The target was ClpS, the bacterial ATP-dependent Clp protease adapter protein.

Target sequence: MSSTDLDRSPHFTPNTTLDESPESVSKKPSLYDVIMLNDDYTPMDFVTKILQTIFHLSEFDSQQLMMTIHTEGQGHCGTYSFDVANTKILEVKEAAQKEGHPLQCKLNPAESDDE

Starting binder sequence: SDARERLRREIEALVAMFELLLRAALRRARRRGSLEERLAALRRRFEFISRYLEDRVAEAVAEAGLEGEAEEIQEEARAVKEEIYERLLRELLQ

The predicted pose of the binder on its target:
Amino acid sequence: MSSTDLDRSPHFTPNTTLDESPESVSKKPSLYDVIMLNDDYTPMDFVTKILQTIFHLSEFDSQQLMMTIHTEGQGHCGTYSFDVANTKILEVKEAAQKEGHPLQCKLNPAESDDE
Amino acid sequence: SDARERLRREIEALVAMFELLLRAALRRARRRGSLEERLAALRRRFEFISRYLEDRVAEAVAEAGLEGEAEEIQEEARAVKEEIYERLLRELLQ
Repeated sequence: MSSTDLDRSPHFTPNTTLDESPESVSKKPSLYDVIMLNDDYTPMDFVTKILQTIFHLSEFDSQQLMMTIHTEGQGHCGTYSFDVANTKILEVKEAAQKEGHPLQCKLNPAESDDE
Repeated sequence: SDARERLRREIEALVAMFELLLRAALRRARRRGSLEERLAALRRRFEFISRYLEDRVAEAVAEAGLEGEAEEIQEEARAVKEEIYERLLRELLQ
């Protein structure tokens, strides 16, 4: 907190550019959010089953997240490394395709909330 | 009894959940093209969510040990869900 007070100094740090620097380009997010998307066709019980079996949520948490997906249009299933997140998305896609459901997930970089 | 009171609260929560889900569907239906598409989307969601809730109500009734009253309880819940649907349908038709 106190270091941020210095950021309000009106002047100076003369070479504290915004760091549009290549350094930020070379950093990849280490973690990714898996976001499940609502569709009005996948059965609600199938969604809770996927949340339990693939994302390992409890029955209660799976029900609550299924509700959030349907009321908000999407829901956060978990945060994982890139490879694990992609594996989870593939597992969901395969399970949904096997049953003929259009259920989808997307992957978002998990931003650090270092404020 | 405690079981009846708990069941009553659970049914009220399920009906509240139904309305929230159907209102979200109403918002999404408004973004569709024709009025016919909007009405069909809302009707489909009403039926979809209703079937899910019927199962949840049946489970709650069974957990409360009140299976002998299941039909009456489902009828009452159904009437409230239909009233909610009719209200939301009128909102969509505006």

All structures and outcomes here were predicted by computation, and none was measured.

The first candidate made Phe48Asn and Asp55Ser in the binder's second helix, and my guess from the prediction was that they strengthened binding. Phe48 had lain against target residues Tyr41 through Met44, whereas Asn48 hydrogen-bonded to the backbone of the target's Thr42. Ser55 replaced a like-charge pairing with the target's Asp45 by a hydrogen bond. The binder's Arg44 also gained a salt bridge to the target's Asp40 and a hydrogen bond to its Tyr41. Better polar matching probably helped, though neither change was tested alone. This became the baseline.

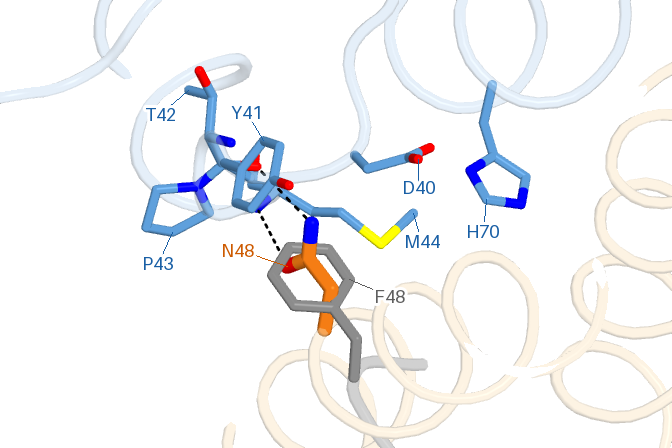
Phe48Asn beside target Tyr41 to Met44, with the old side chain gray, the new one orange and target residues blue. Dashes in these pictures mark polar contacts in a single prediction; the text counts only contacts that most of the models share.

The Asn48Ile and Ile49Arg variant was predicted to engage the target far less strongly than the baseline, and was dropped. The model could not place it reliably. Isoleucine's side chain could not repeat Asn48's hydrogen bond, and arginine put a charge where Ile49 had rested on the target's Met44 and His70. Either could have been responsible.

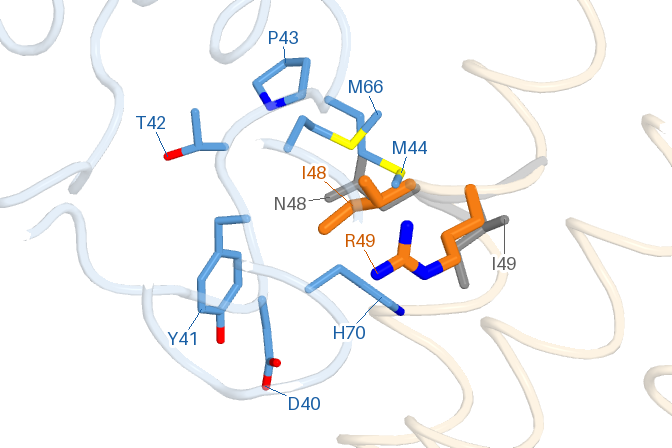
Asn48Ile and Ile49Arg overlaid on the earlier pose, near target Thr42, Met44 and His70.

For Arg28Phe with Ile49Trp, predicted affinity declined, so the baseline stayed. Position 28, in the first helix, only grazed the target with either side chain. Trp49 kept contact with the target's Met44 but lost His70, and the binder's Arg45 lost its hydrogen bonds to His70 and the Asp39 backbone. The large indole may have crowded that area.

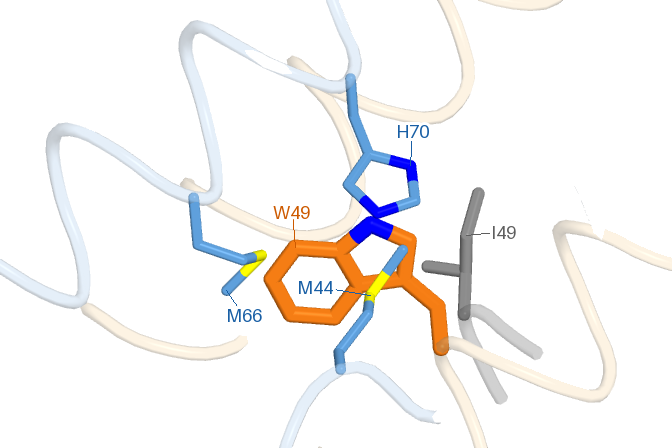
Ile49Trp with target Met44, Met66 and His70.

With Ala25Trp and Arg56Val included, the binder was expected to underperform the baseline, and both were discarded. Ala25 had just brushed the target's His70, and Arg56 its Gln63. No dependable bound structure emerged, so I could only suspect that tryptophan lacked room or that valine, a poor helix former, unsettled the second helix.

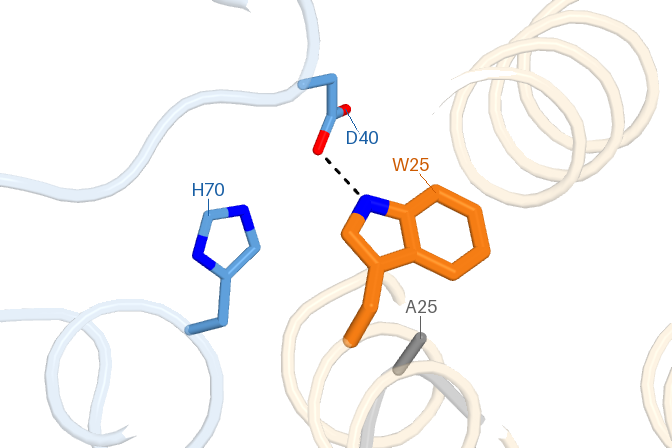
Ala25Trp near target Asp40 and His70.

Next came Tyr52Phe, Arg56Gln, Glu59Lys and Arg90Ala, together judged stabilizing for binding in the model. Phe52 kept tyrosine's contacts with the target's Met44, Asp45 and Met66, so the hydroxyl looked dispensable. Gln56 stayed peripheral, and position 90 had no lasting contact. The binder's Glu59 had faced the target's own Glu59, and lysine turned that repulsion into a salt bridge. This was the clearest chemical gain, although it was not isolated. All four were carried forward.

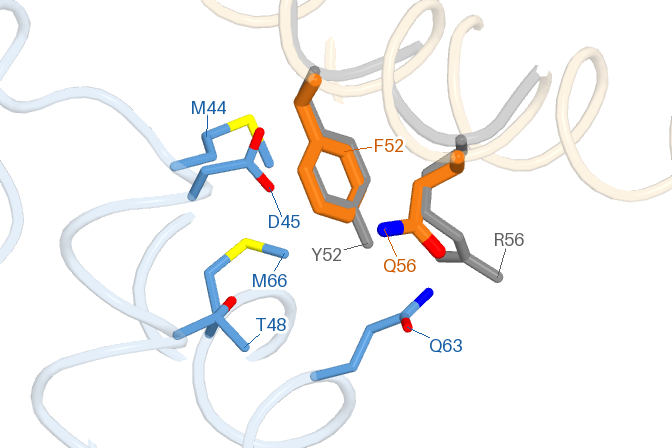
Tyr52Phe and Arg56Gln with target Met44, Asp45, Gln63 and Met66.

Carrying Phe52Leu alone, the modelled complex appeared far less stable than the baseline and had no trustworthy binding position. Leucine kept the hydrophobic character but gave up the broad, flat ring that had covered the target's Met44 and Met66. Methionines pack well against aromatic rings, so I inferred that shape mattered here. Phe52 stayed.

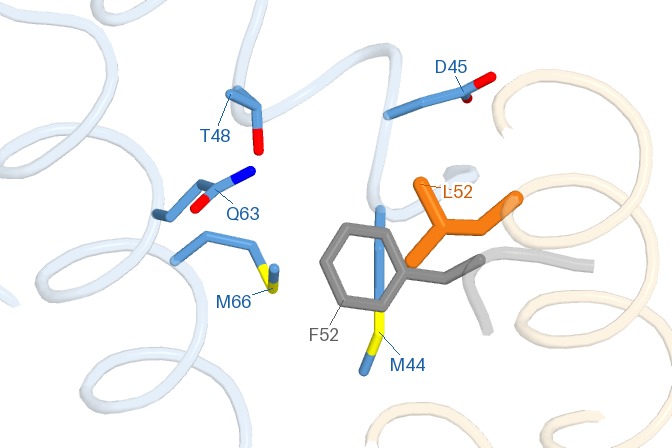
Phe52Leu facing target Met44, Asp45 and Met66.

My reading of the prediction for Arg44Tyr was that it greatly weakened binding. Tyrosine still lay against the target's Asp40 and Tyr41 and hydrogen-bonded to the Tyr41 backbone, but it could not make arginine's salt bridge. The binder's Arg28 paired with Asp40 instead, while Ser55 lost its bond to the target's Asp45. The ring may have shifted how the helix sat, and the change was rejected.

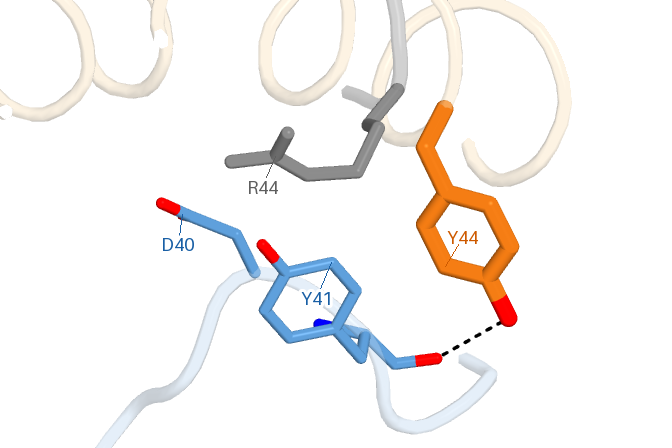
Arg44Tyr against target Asp40 and Tyr41.

The Arg28Ala variant engaged the target more strongly in the model and became the baseline. Arg28 had hydrogen-bonded to the backbone of the target's Thr71, whereas alanine made no lasting contact. However, the binder's Arg45 gained a bond to the target's His70 backbone. Removing a long, charged side chain may have let the other arginine settle better.

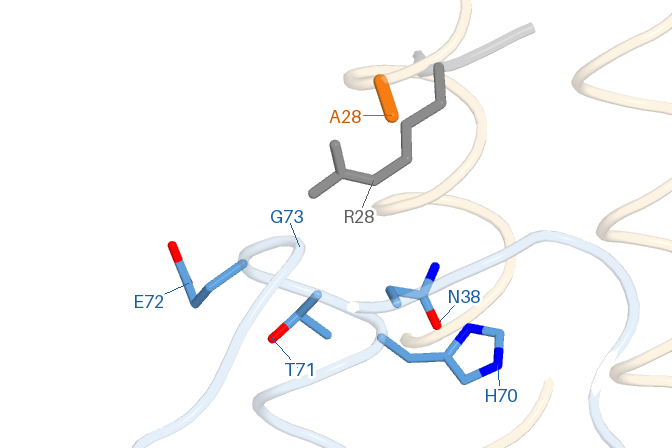
Arg28Ala near target Asn38, His70 and Thr71.

Arg45Glu, Ile49Leu, Phe52Met and Lys59Ile together brought a steep decline in predicted affinity and were not kept. The binder docked differently. Arg45's bonds to the target's Asp40 and His70 vanished, and Glu45 ended up near the like-charged target Asp45. Leu49 scarcely reached the target's Met44, Met52 moved toward its Gln63, Met66 and Met67, and Ile59 met its Phe60 with no salt bridge. Too much changed to blame one residue.

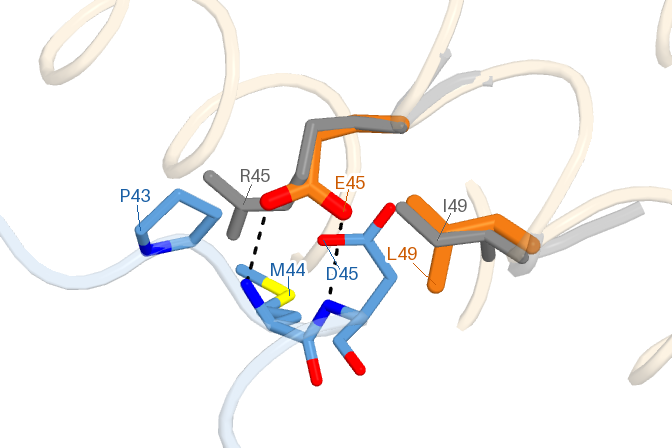
Arg45Glu and Ile49Leu near target Pro43, Met44 and Asp45, with the old binder overlaid on the new pose.

With Arg44Ile, the binder was expected to track the baseline closely. Isoleucine gave up the salt bridge and hydrogen bond but still packed against the target's Asp40 and Tyr41. That suggested packing was enough here, and that tyrosine's problem had been its shape more than its lack of charge. With nothing gained, Arg44 remained.

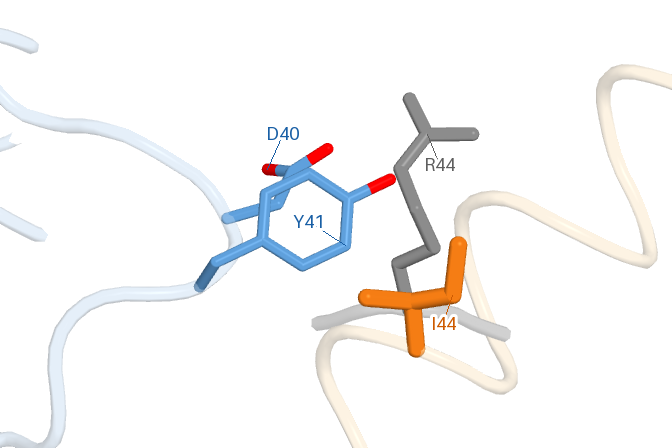
Arg44Ile against target Asp40 and Tyr41.

The computed verdict on Ala41Glu was destabilizing for binding, so alanine stayed. Ala41 had only skimmed the target's Asp40. Glutamate pressed a second carboxylate against it, and the binder's Arg32 lost its salt bridge to that aspartate. Charge repulsion was the natural explanation.

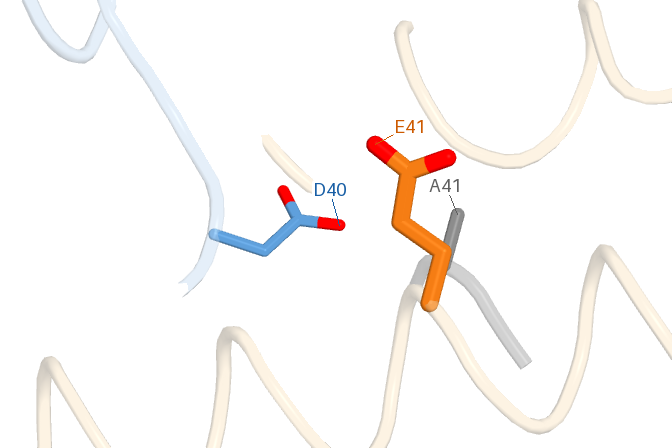
Ala41Glu beside target Asp40.

Carrying Ala77Leu and Arg87Pro, the predicted complex appeared more stable, and both joined the baseline. These positions lay in the binder's third helix and had no persistent target contact before or after, so the contacts did not explain the gain. Proline usually disrupts helices, and I would not generalize from this.

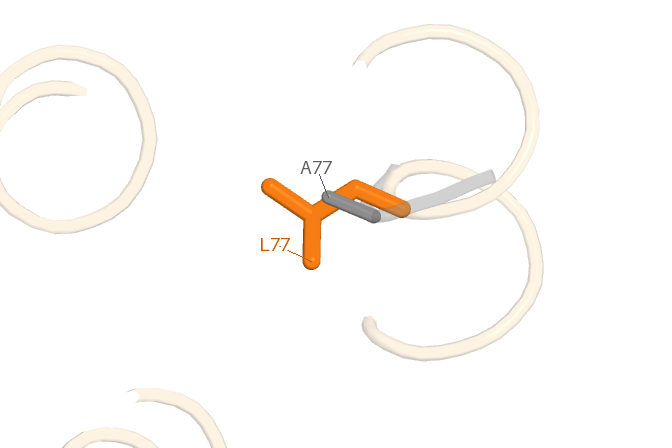
Ala77Leu, with no target residue close enough to draw.

My guess from the model was that Arg51Gln with Leu53Gln weakened binding, and the pair was dropped. Neither second-helix position touched the target consistently in either form, and the binder's Arg45 actually gained a hydrogen bond to the target's His70. Contacts again gave no explanation, though losing a leucine might have loosened the binder's own packing.

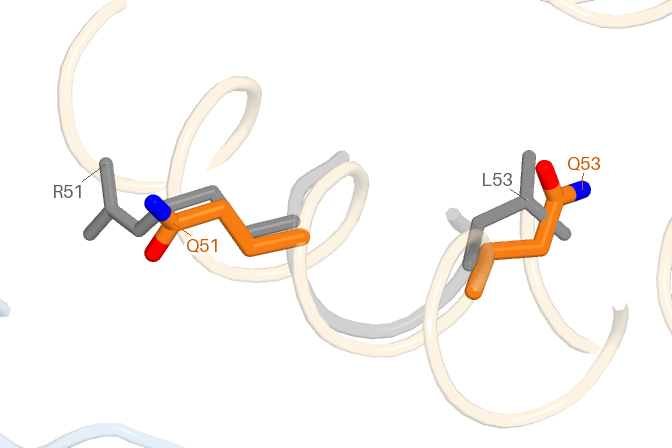
Arg51Gln and Leu53Gln, with no target residue close enough to draw.

The Leu20Glu and Ile49Thr variant was predicted to engage the target less strongly and was set aside. Glu20, like leucine, only grazed the target's Met67. Thr49 still touched the target's Met44, but the binder's Arg44 lost its salt bridge to the target's Asp40. More polar side chains were plausibly poorer company for the two methionines.

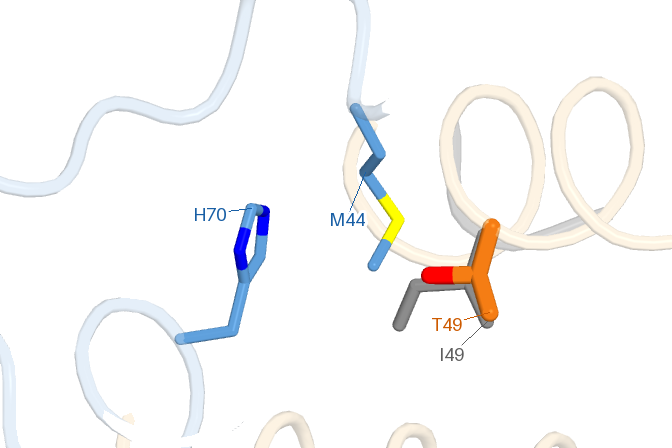
Ile49Thr with target Met44 and His70.

Arg44Tyr, tried again on the newer baseline, gave a decline in predicted affinity, though a smaller one than before. This time tyrosine only packed against the target's Tyr41, with no Asp40 contact or hydrogen bond. The ring again seemed a poor fit for this target loop, and Arg44 was retained.

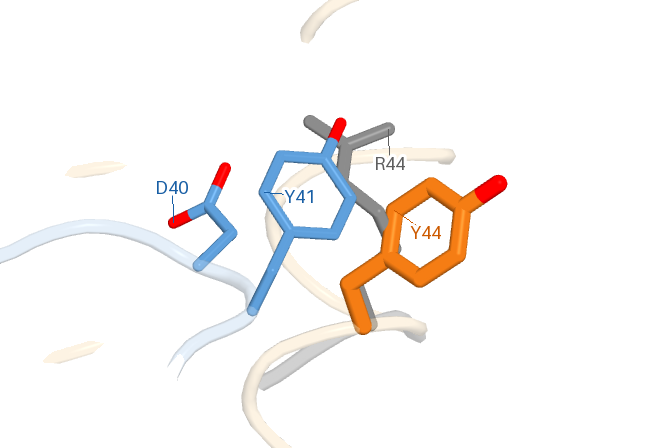
Arg44Tyr near target Asp40 and Tyr41.

With Met17Asn, Arg44Leu, Arg45Thr and Ile49Phe included, the binder was expected to fall far short of the baseline, which stood. Asn17 still met the target's Met67, Leu44 its Asp40 and Tyr41, and Phe49 its Met44 and now His70. But both arginines' salt bridges to Asp40 were gone, as was Arg45's bond to the His70 backbone. Since isoleucine had been tolerated at 44, I suspected Arg45Thr more, without proof.

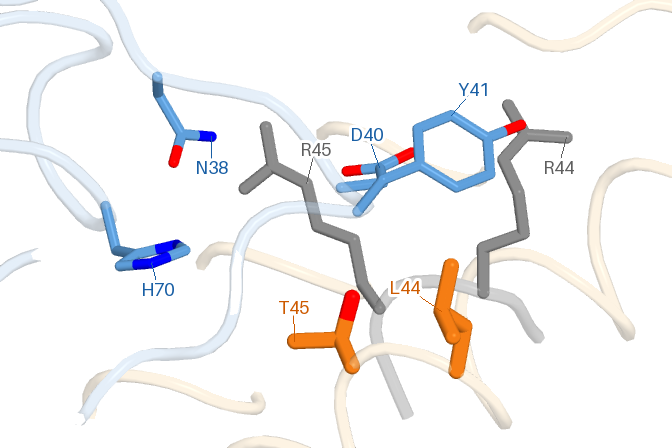
Arg44Leu and Arg45Thr near target Asp40, Tyr41 and His70.

Leu21Ala, Arg45Asp, Ile49Val and Gln56Glu were together computed to be strongly destabilizing for binding and were rejected. No credible docking emerged. Leu21 had covered the target's Met44, Met67 and His70, and Ile49 its Met44, so both smaller replacements offered less hydrophobic surface. The new acids at 45 and 56 risked repelling the target's Asp40 and Asp45, respectively.

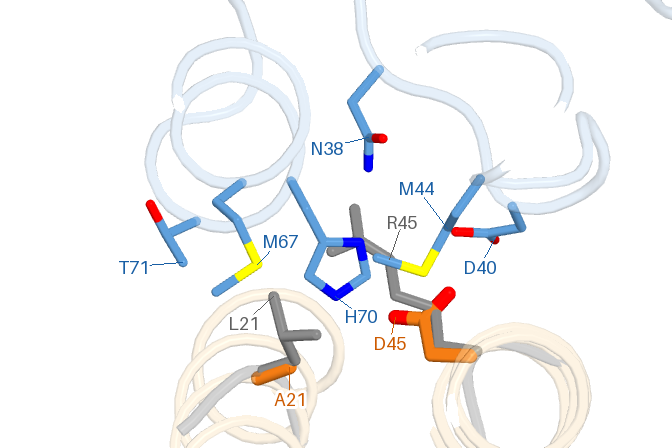
Arg45Asp and Leu21Ala overlaid on the earlier pose, near target Asp40, Met44, Met67 and His70.

Carrying Leu21His, Arg45His, Asn48Phe and Phe52Ile, the modelled complex appeared far less stable, and the baseline was unchanged. The binder's placement was again uncertain. These changes put a polar ring near the target's methionines, shortened the side chain reaching its Asp40, removed the hydrogen bond to its Thr42 and took away the ring at 52. Their separate costs could not be resolved.

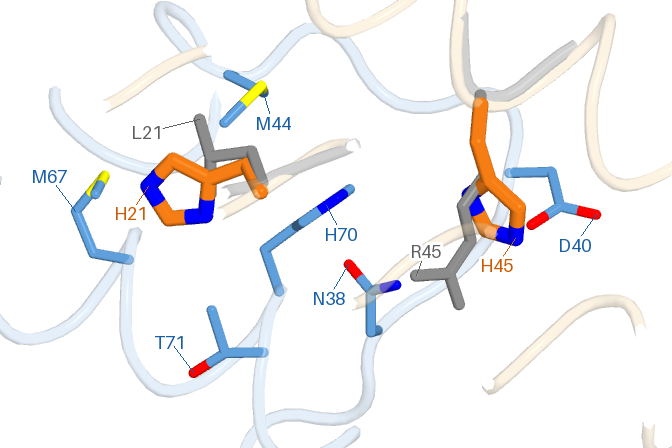
Leu21His and Arg45His overlaid on the earlier pose, near target Asp40, Met44, Met67 and His70.

For Ala3Pro, my guess from the prediction was that binding stayed about the same. Neither residue made regular contact with the target, and proline is often tolerated at the start of a helix. It was not adopted.

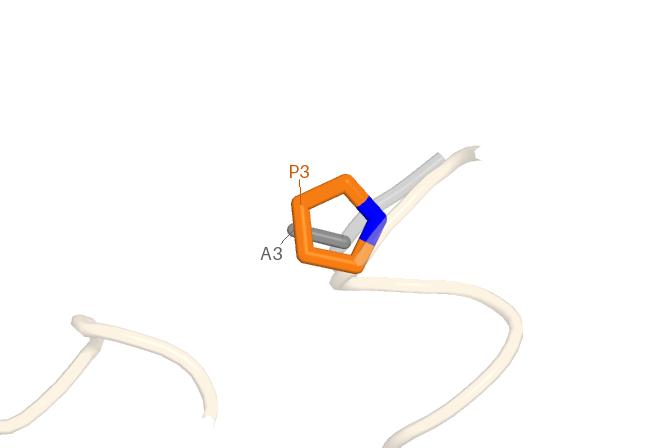
Ala3Pro, with no target residue close enough to draw.

The best design was therefore the baseline reached with Ala77Leu and Arg87Pro, which also carried Arg28Ala, Phe48Asn, Tyr52Phe, Asp55Ser, Arg56Gln, Glu59Lys and Arg90Ala. It was predicted to bind far better than the starting design, with a confidently modelled interface.

Final binder sequence: SDARERLRREIEALVAMFELLLRAALRAARRRGSLEERLAALRRRFENISRFLESQVAKAVAEAGLEGEAEEIQEELRAVKEEIYEPLLAELLQ

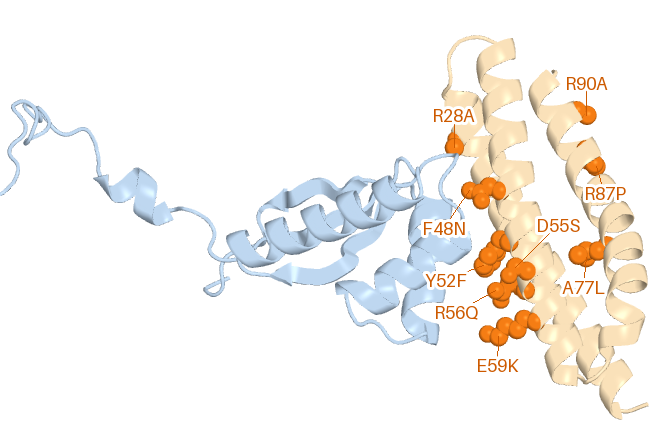
The final complex, with the target pale blue, the binder pale orange and side chains that differ from the start shown as orange spheres.

Overall, the predictions favored a hydrophobic center on the binder, with Met17, Leu21, Ile49 and Phe52 covering the target's Met44, Met66 and Met67, and Ala24 against its Thr71. The evidence for an aromatic ring at 52 was direct, while the other preferences in this center rested on combined changes or contacts alone.

Around it, they favored polar partners for the target's acids and exposed backbone: Arg32 and Arg45 at Asp40, Asn48 at Thr42, Ser55 at Asp45 and Lys59 at Glu59. Every candidate that replaced the binder's Arg45 fared far worse, though always with other changes. Binder position 44 accepted arginine or isoleucine, and alanine beat arginine at 28. The things to avoid were acidic side chains facing the target's acids, tyrosine at 44, leucine at 52, and probably smaller or more polar residues at 21 and 49.